The target is a DNA-binding ferritin-like protein from Lactobacillales. Its site is a largely helical surface where many aspartates and glutamates lie beside a nonpolar patch. The binder is a 70-residue minibinder that meets this surface with two helices and the loop between them.

Target sequence: MKFERTKEILNQLVADLSQFAAVIHQAHWYMRGPEFLTLHPMMDDYMDEINDQLDEIAERLVALDGSPYSTLQEFADHTGIKDEVGTWDRSMNERLETLVSGYRYLADLYQKGIEASGEEGDDATQDVFIAYKRDIEKNIWMIQAELGHAPNNDPAQ

Starting binder: MTAAQYRQKAIFWTRLRLQKPREHLAEALDPNSRRSQLGPQGSPYARAKRARRARRRIRRALRYLRELQQ

A model of the two together, with the target as the first chain:
Amino acid sequence: MKFERTKEILNQLVADLSQFAAVIHQAHWYMRGPEFLTLHPMMDDYMDEINDQLDEIAERLVALDGSPYSTLQEFADHTGIKDEVGTWDRSMNERLETLVSGYRYLADLYQKGIEASGEEGDDATQDVFIAYKRDIEKNIWMIQAELGHAPNNDPAQ
Amino acid sequence: MTAAQYRQKAIFWTRLRLQKPREHLAEALDPNSRRSQLGPQGSPYARAKRARRARRRIRRALRYLRELQQ
Repeated sequence: MKFERTKEILNQLVADLSQFAAVIHQAHWYMRGPEFLTLHPMMDDYMDEINDQLDEIAERLVALDGSPYSTLQEFADHTGIKDEVGTWDRSMNERLETLVSGYRYLADLYQKGIEASGEEGDDATQDVFIAYKRDIEKNIWMIQAELGHAPNNDPAQ
Repeated sequence: MTAAQYRQKAIFWTRLRLQKPREHLAEALDPNSRRSQLGPQGSPYARAKRARRARRRIRRALRYLRELQQ
């Protein structure tokens, strides 16, 4: 089928974006500490962004005659994002590090999508992947700055 | 940090939160942007959807900014 690898990556993103939305929700609900006024409302923006990406990614897959994963079991079975039961004992910094880790996983998957869609000639899907990788890298930059770190979005040579 | 310093940091951060949705709104409203010229992403429906989402995020951030400054 045309765009076969692109469609596989689209569906992998459906599972991963679904799981990462839950990861952000957990941080939003369980976070405590002196940075709460800054970080708690930021989670709403991050959740909105992830849900917006999920919707467009799933709809693009449908537009290509694909079948997006659409049950909680399917998301859990296919996601590459590690989850864990919520706890009160994590520091604000540990929660931010978990978010950065998930964003880096998604940025890498979007990069694989850019490459696959480029090879298969799906320019419209490639544009979506490029735009969302850019958005994710800005989020990594902002969270890393809060942690006192460089963004590290430029991989080691 | 004092409570006042944390509040000032939250104000600064909330202003920074406006950058990305303002960029997305400008893109959605520009008929000549790259995404506006790509088939499915350039439809009136898709552009209106992106604009609504961007506007909601802007309004939420401005509302919170107002609360922080009271």

All structures here are computer models, and every binding outcome is predicted from them rather than measured. Each round tests a substitution in the parent, the best design so far.

In the binder's first helix, Trp13 rests against target Thr38, Met42 and Met142. Does p.Trp13Met make this a better binder? No, a much worse one is predicted. Methionine keeps Thr38 and Met42 but loses Met142, and binder Ala10 parts from target Leu37. A slim, flexible chain probably cannot span the patch as the broad indole ring does.

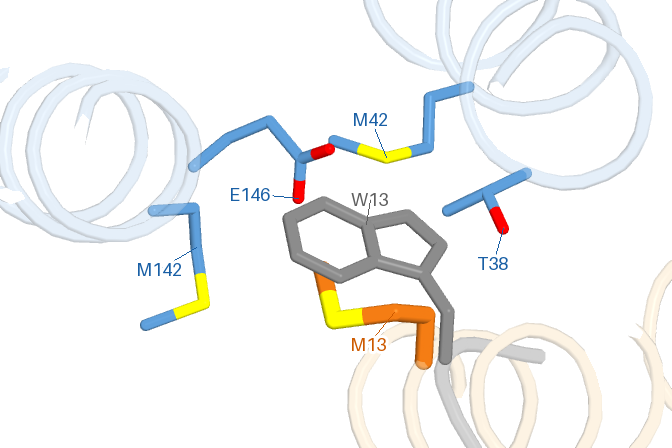
Binder p.Trp13Met with target Thr38, Met42, Met142 and Glu146, showing the old side chain in gray, the new one in orange and target residues in blue. Dashes in these pictures mark polar contacts in a single prediction; only those that persist from model to model count as bonds in the text.

One turn away, binder Ala10 sits against target Leu37. After p.Ala10Met, does the binder hold the target more or less avidly? Far less avidly, the prediction suggests. The model finds no reliable placement for this variant, so its contacts are unknown. A space that suits alanine's methyl group may be too tight for methionine.

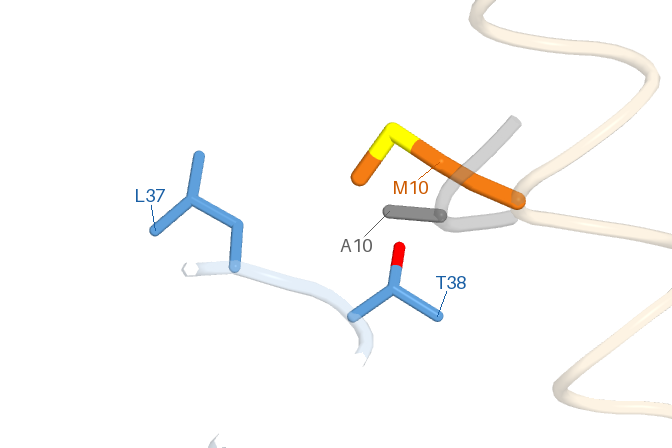
Binder p.Ala10Met with target Leu37 and Thr38.

Does p.Ala10Lys, at that same contact with target Leu37, weaken binding? Yes, predicted binding falls sharply, and again the binder's position is uncertain. Since a neutral chain and a charged one both fare badly, their length is the likelier problem.

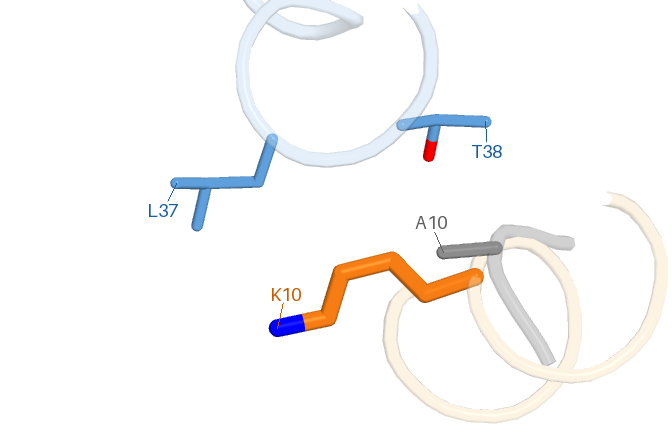
Binder p.Ala10Lys with target Leu37 and Thr38.

Binder Leu16 touches target Met142. Does p.Leu16Phe improve the binder? No, it is predicted to be about the same. Phenylalanine also lies against Met142 and finds no new partner, so either nonpolar side chain seems to serve. The parent keeps leucine.

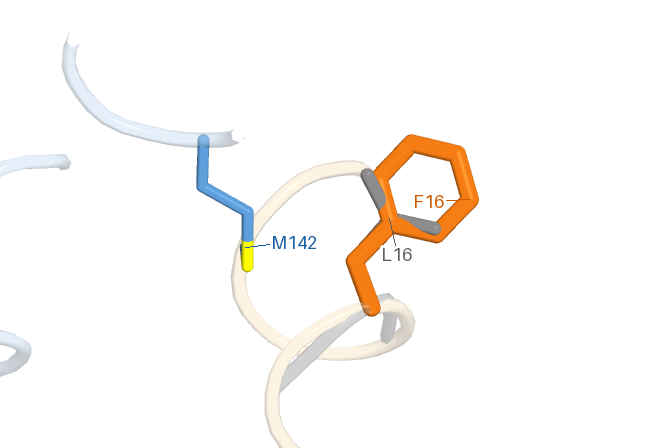
Binder p.Leu16Phe with target Met142.

After p.Trp13Tyr replaces the binder ring that covers target Thr38, Met42 and Met142, is binding more or less avid? Less avid, by prediction. Tyrosine touches only Thr38. Both replacements for tryptophan lose Met142, suggesting that reach matters here and that being aromatic is not enough.

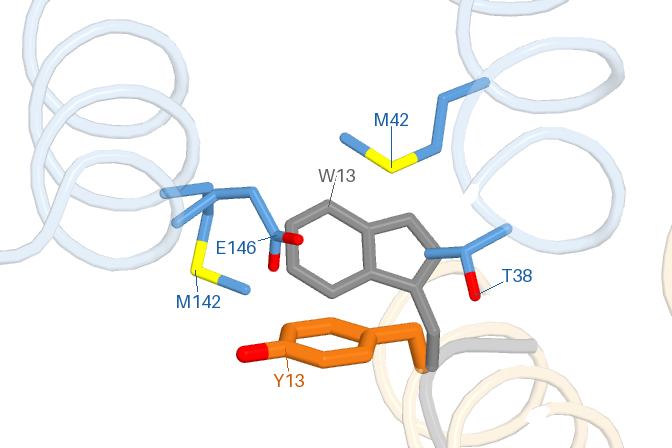
Binder p.Trp13Tyr with target Thr38, Met42, Met142 and Glu146.

In the binder's second helix, Tyr64 leans on target Pro41 and hydrogen-bonds to the backbone of target Leu37. Does p.Tyr64Met weaken binding? Yes, the computed loss is large. Methionine still meets Pro41 but has no hydroxyl for the hydrogen bond. Other contacts go too, including binder Ala10 with target Leu37 and binder Arg56 with target Asp48, so tyrosine may help seat both helices.

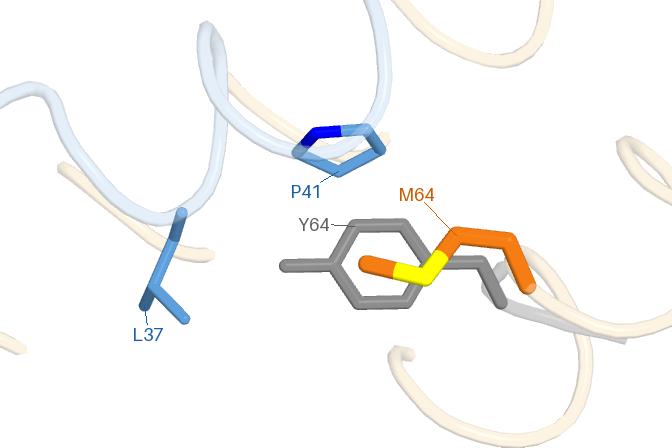
Binder p.Tyr64Met with target Leu37 and Pro41.

Binder Lys49 forms salt bridges, pairings of opposite charges, with target Asp55 and Glu59. Does p.Lys49Ser make a better binder? No, the model expects a far worse one and cannot settle on how it docks. Serine is short and neutral, so it presumably cannot replace lysine's attraction to these acids.

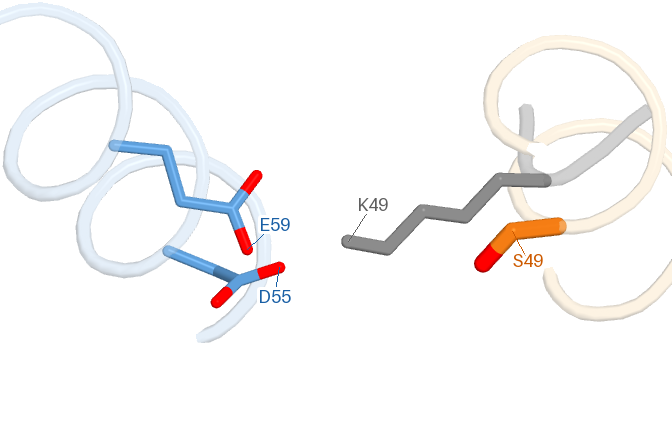
Binder p.Lys49Ser with target Asp55 and Glu59.

After p.Lys49Tyr, in the same position facing target Asp55 and Glu59, does the binder bind more or less avidly? Much less avidly, it is predicted. No dependable arrangement emerges here either. Small and large neutral replacements both do poorly, which points to the missing positive charge.

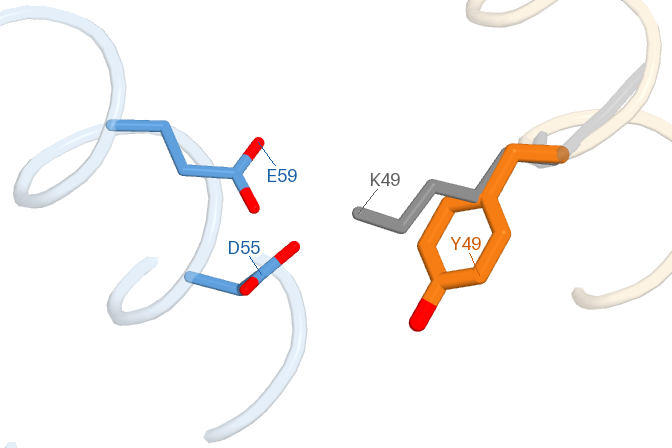
Binder p.Lys49Tyr, overlaid on the parent's pose, with target Asp55 and Glu59.

Binder Gln19, in the first helix, hydrogen-bonds to target Lys138. Does p.Gln19Glu weaken binding? No, it strengthens predicted binding, and this variant becomes the parent. Glutamate forms a salt bridge with Lys138, while binder Pro40 comes to rest on target Ala124. The gain plausibly comes from adding a complementary charge in almost the same shape: even an acidic surface has spots that welcome an acid.

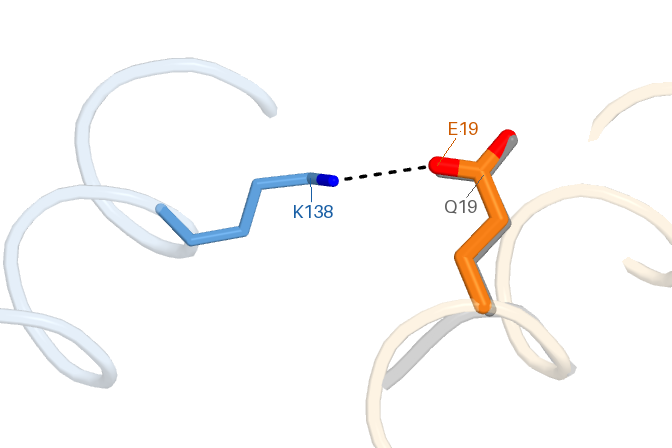
Binder p.Gln19Glu with target Lys138.

Next door, binder Lys20 lies along target Glu49, Asp135 and Lys138, pairs with the charge of Glu49, and hydrogen-bonds to target Asn139 and the Asp135 backbone. Does p.Lys20His make a better binder? No, a far poorer one in the model. Histidine still touches Asp135 and Lys138, but the salt bridge and hydrogen bonds disappear. Its shorter, mostly neutral side chain probably cannot stand in for lysine's charged tip.

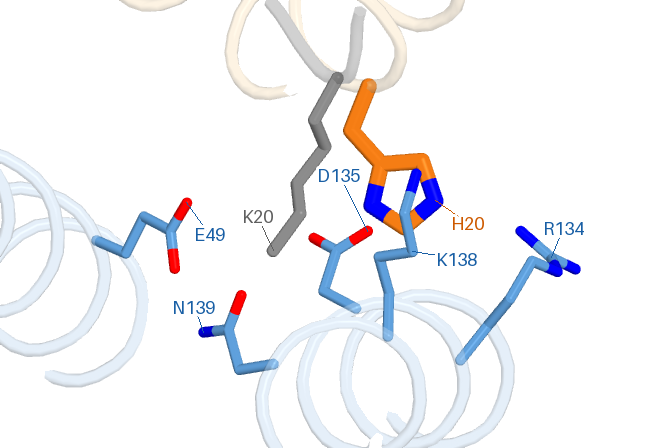
Binder p.Lys20His with target Glu49, Arg134, Asp135, Lys138 and Asn139.

In the binder's loop, Arg34 makes a salt bridge with target Asp127. After p.Arg34Glu, is binding more or less avid? Less avid, the calculation suggests. Glutamate finds no lasting partner, and binder Leu16 and Pro40 lose touch with the target. Reversing the charge likely turns attraction to Asp127 into repulsion.

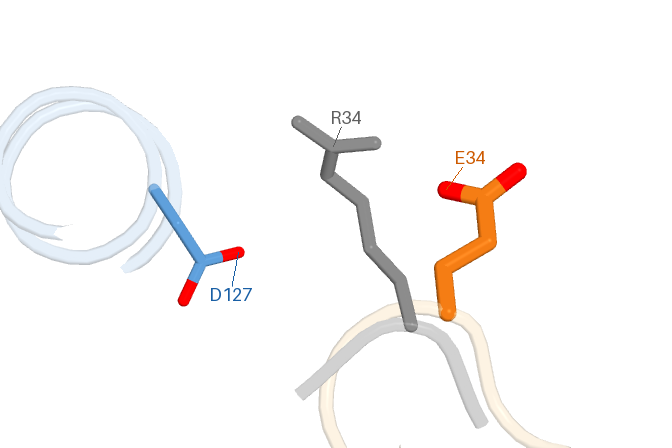
Binder p.Arg34Glu with target Asp127.

Binder Arg17, in the first helix, lies over target Pro41 and Met42 and forms a salt bridge with target Asp45. Does p.Arg17Tyr weaken binding? Yes, it is predicted to do so severely. Tyrosine keeps Met42 and both touches and hydrogen-bonds to target Tyr46, but gives up Pro41 and Asp45. Binder Tyr6, Ala10 and Lys20 each lose a contact as well, hinting that the rigid ring shifts the helix.

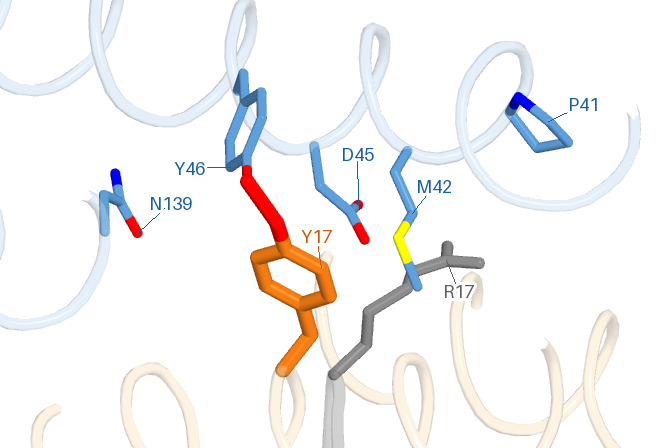
Binder p.Arg17Tyr with target Pro41, Met42, Asp45, Tyr46 and Asn139.

Does p.Arg17Leu, replacing that same arginine beside target Pro41, Met42 and Asp45, make a better binder? Yes, the model says it does, and it is carried forward with Glu19. Leucine nestles against Met42 and Asp45, and binder Arg57 takes over the salt bridge to Asp45. Some contacts lapse, including binder Leu16 with target Met142. A compact nonpolar group seems to suit this spot, with another residue supplying the charge.

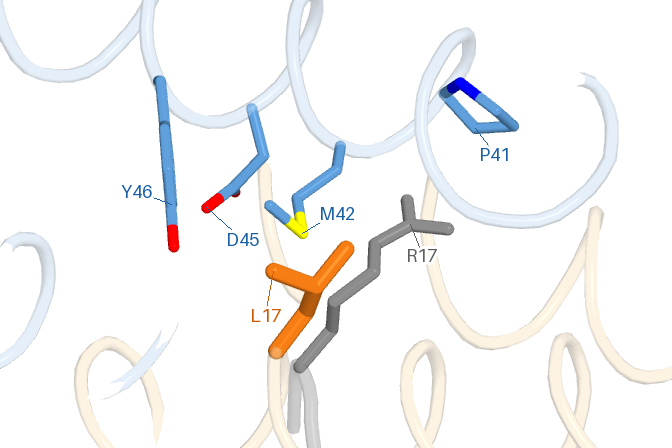
Binder p.Arg17Leu with target Pro41, Met42, Asp45 and Tyr46.

In this parent, binder Lys20 still engages target Glu49, Asp135, Lys138 and Asn139. After p.Lys20Met, does the binder bind more or less avidly? Less avidly, as computed. Methionine lies along Glu49, Asp135 and Lys138 but makes no polar bonds, and binder Arg57 also loses its salt bridge to target Glu49. As with histidine, contact alone apparently cannot make up for the amino group.

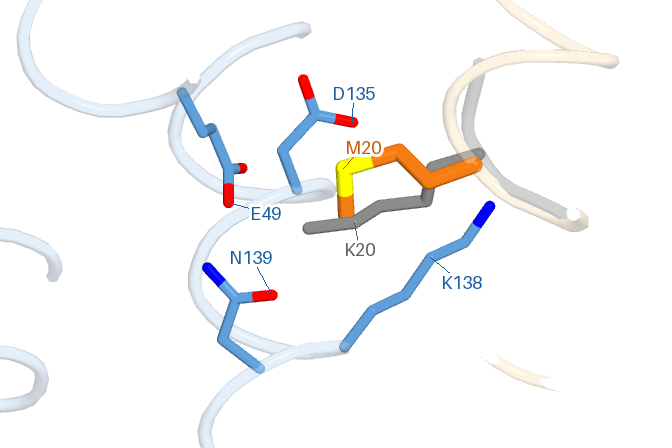
Binder p.Lys20Met with target Glu49, Asp135, Lys138 and Asn139.

Near the start of the first helix, binder Tyr6 rests on target loop residues Pro34 and Glu35. Does p.Tyr6Arg weaken binding? No, predicted binding looks unaffected, and tyrosine stays. Arginine touches Pro34, hydrogen-bonds to its backbone and forms a salt bridge with Glu35. Losses elsewhere may cancel these gains, among them the bonds from binder Tyr64 to target Leu37 and binder Arg60 to target Asp45.

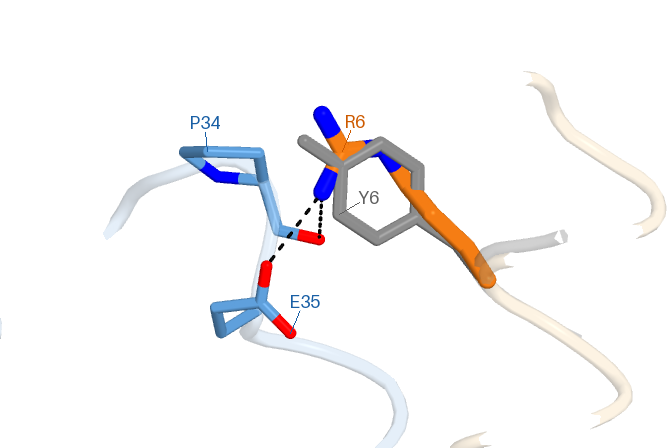
Binder p.Tyr6Arg with target Pro34 and Glu35.

Binder Leu17 now sits against target Met42 and Asp45. Does p.Leu17Trp make a better binder? No, it is expected to be much worse. Tryptophan touches target Pro41 and Met42 but leaves Asp45, and binder Ala10 loses a backbone hydrogen bond to target Thr38. Together with the tyrosine result, this suggests that bulky rings fit poorly here.

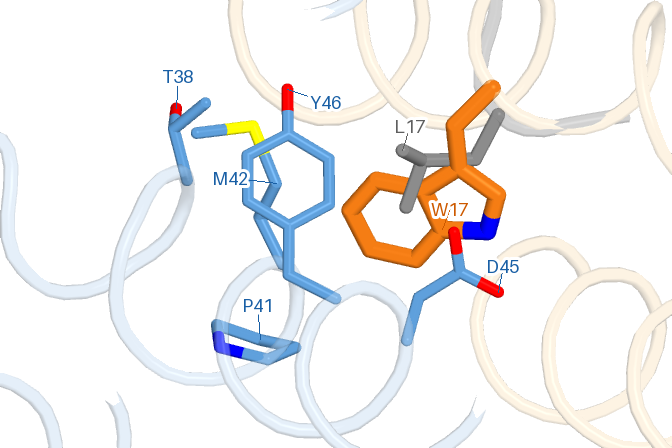
Binder p.Leu17Trp with target Thr38, Pro41, Met42, Asp45 and Tyr46.

In the loop, binder Gln41 touches target Ala124 and hydrogen-bonds to its backbone. After p.Gln41Asn, is binding more or less avid? More avid, the prediction indicates, and the substitution is kept. Asparagine preserves both interactions, and binder Pro40 returns to Ala124. The shorter amide may draw the loop closer, though the contacts alone leave this uncertain.

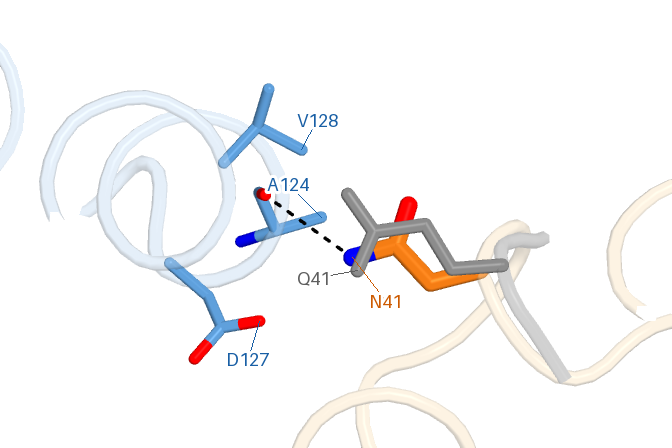
Binder p.Gln41Asn with target Ala124, Asp127 and Val128.

The best design overall is p.Arg17Leu/p.Gln19Glu/p.Gln41Asn. It is predicted to bind far better than the starting binder, with a confidently modelled interface.

Final binder: MTAAQYRQKAIFWTRLLLEKPREHLAEALDPNSRRSQLGPNGSPYARAKRARRARRRIRRALRYLRELQQ

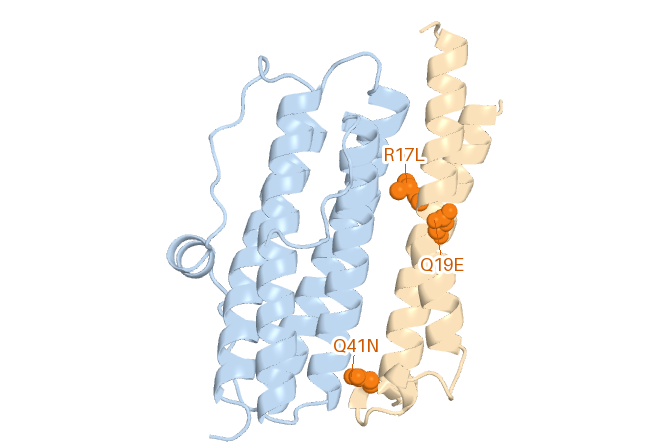
The whole final complex, with the target in pale blue, the binder in pale orange and the side chains that differ from the start as orange spheres.

What does this target want from a binder? On the nonpolar patch, the predictions favor a close match in size: tiny Ala10 against target Leu37, broad Trp13 reaching from target Thr38 to Met142, and compact Leu17 on target Met42. Binder Tyr64 offers both a ring for target Pro41 and a hydroxyl for the Leu37 backbone.

Around that patch, they favor charges matched to local partners: binder Lys20 for target Glu49, Arg34 for target Asp127, Lys49 for target Asp55 and Glu59, and Glu19 for target Lys138. A short amide at binder position 41 suits target Ala124. Binder Arg53, Arg56, Arg57 and Arg60 also line the target's acidic stretch, although no round varies them.

Binder positions 6 and 16 each tolerate the alternative tried. The predictions argue against long side chains at 10, smaller ones at 13, bulky aromatics at 17, methionine at 64, and giving up the positive charge at 20, 34 or 49.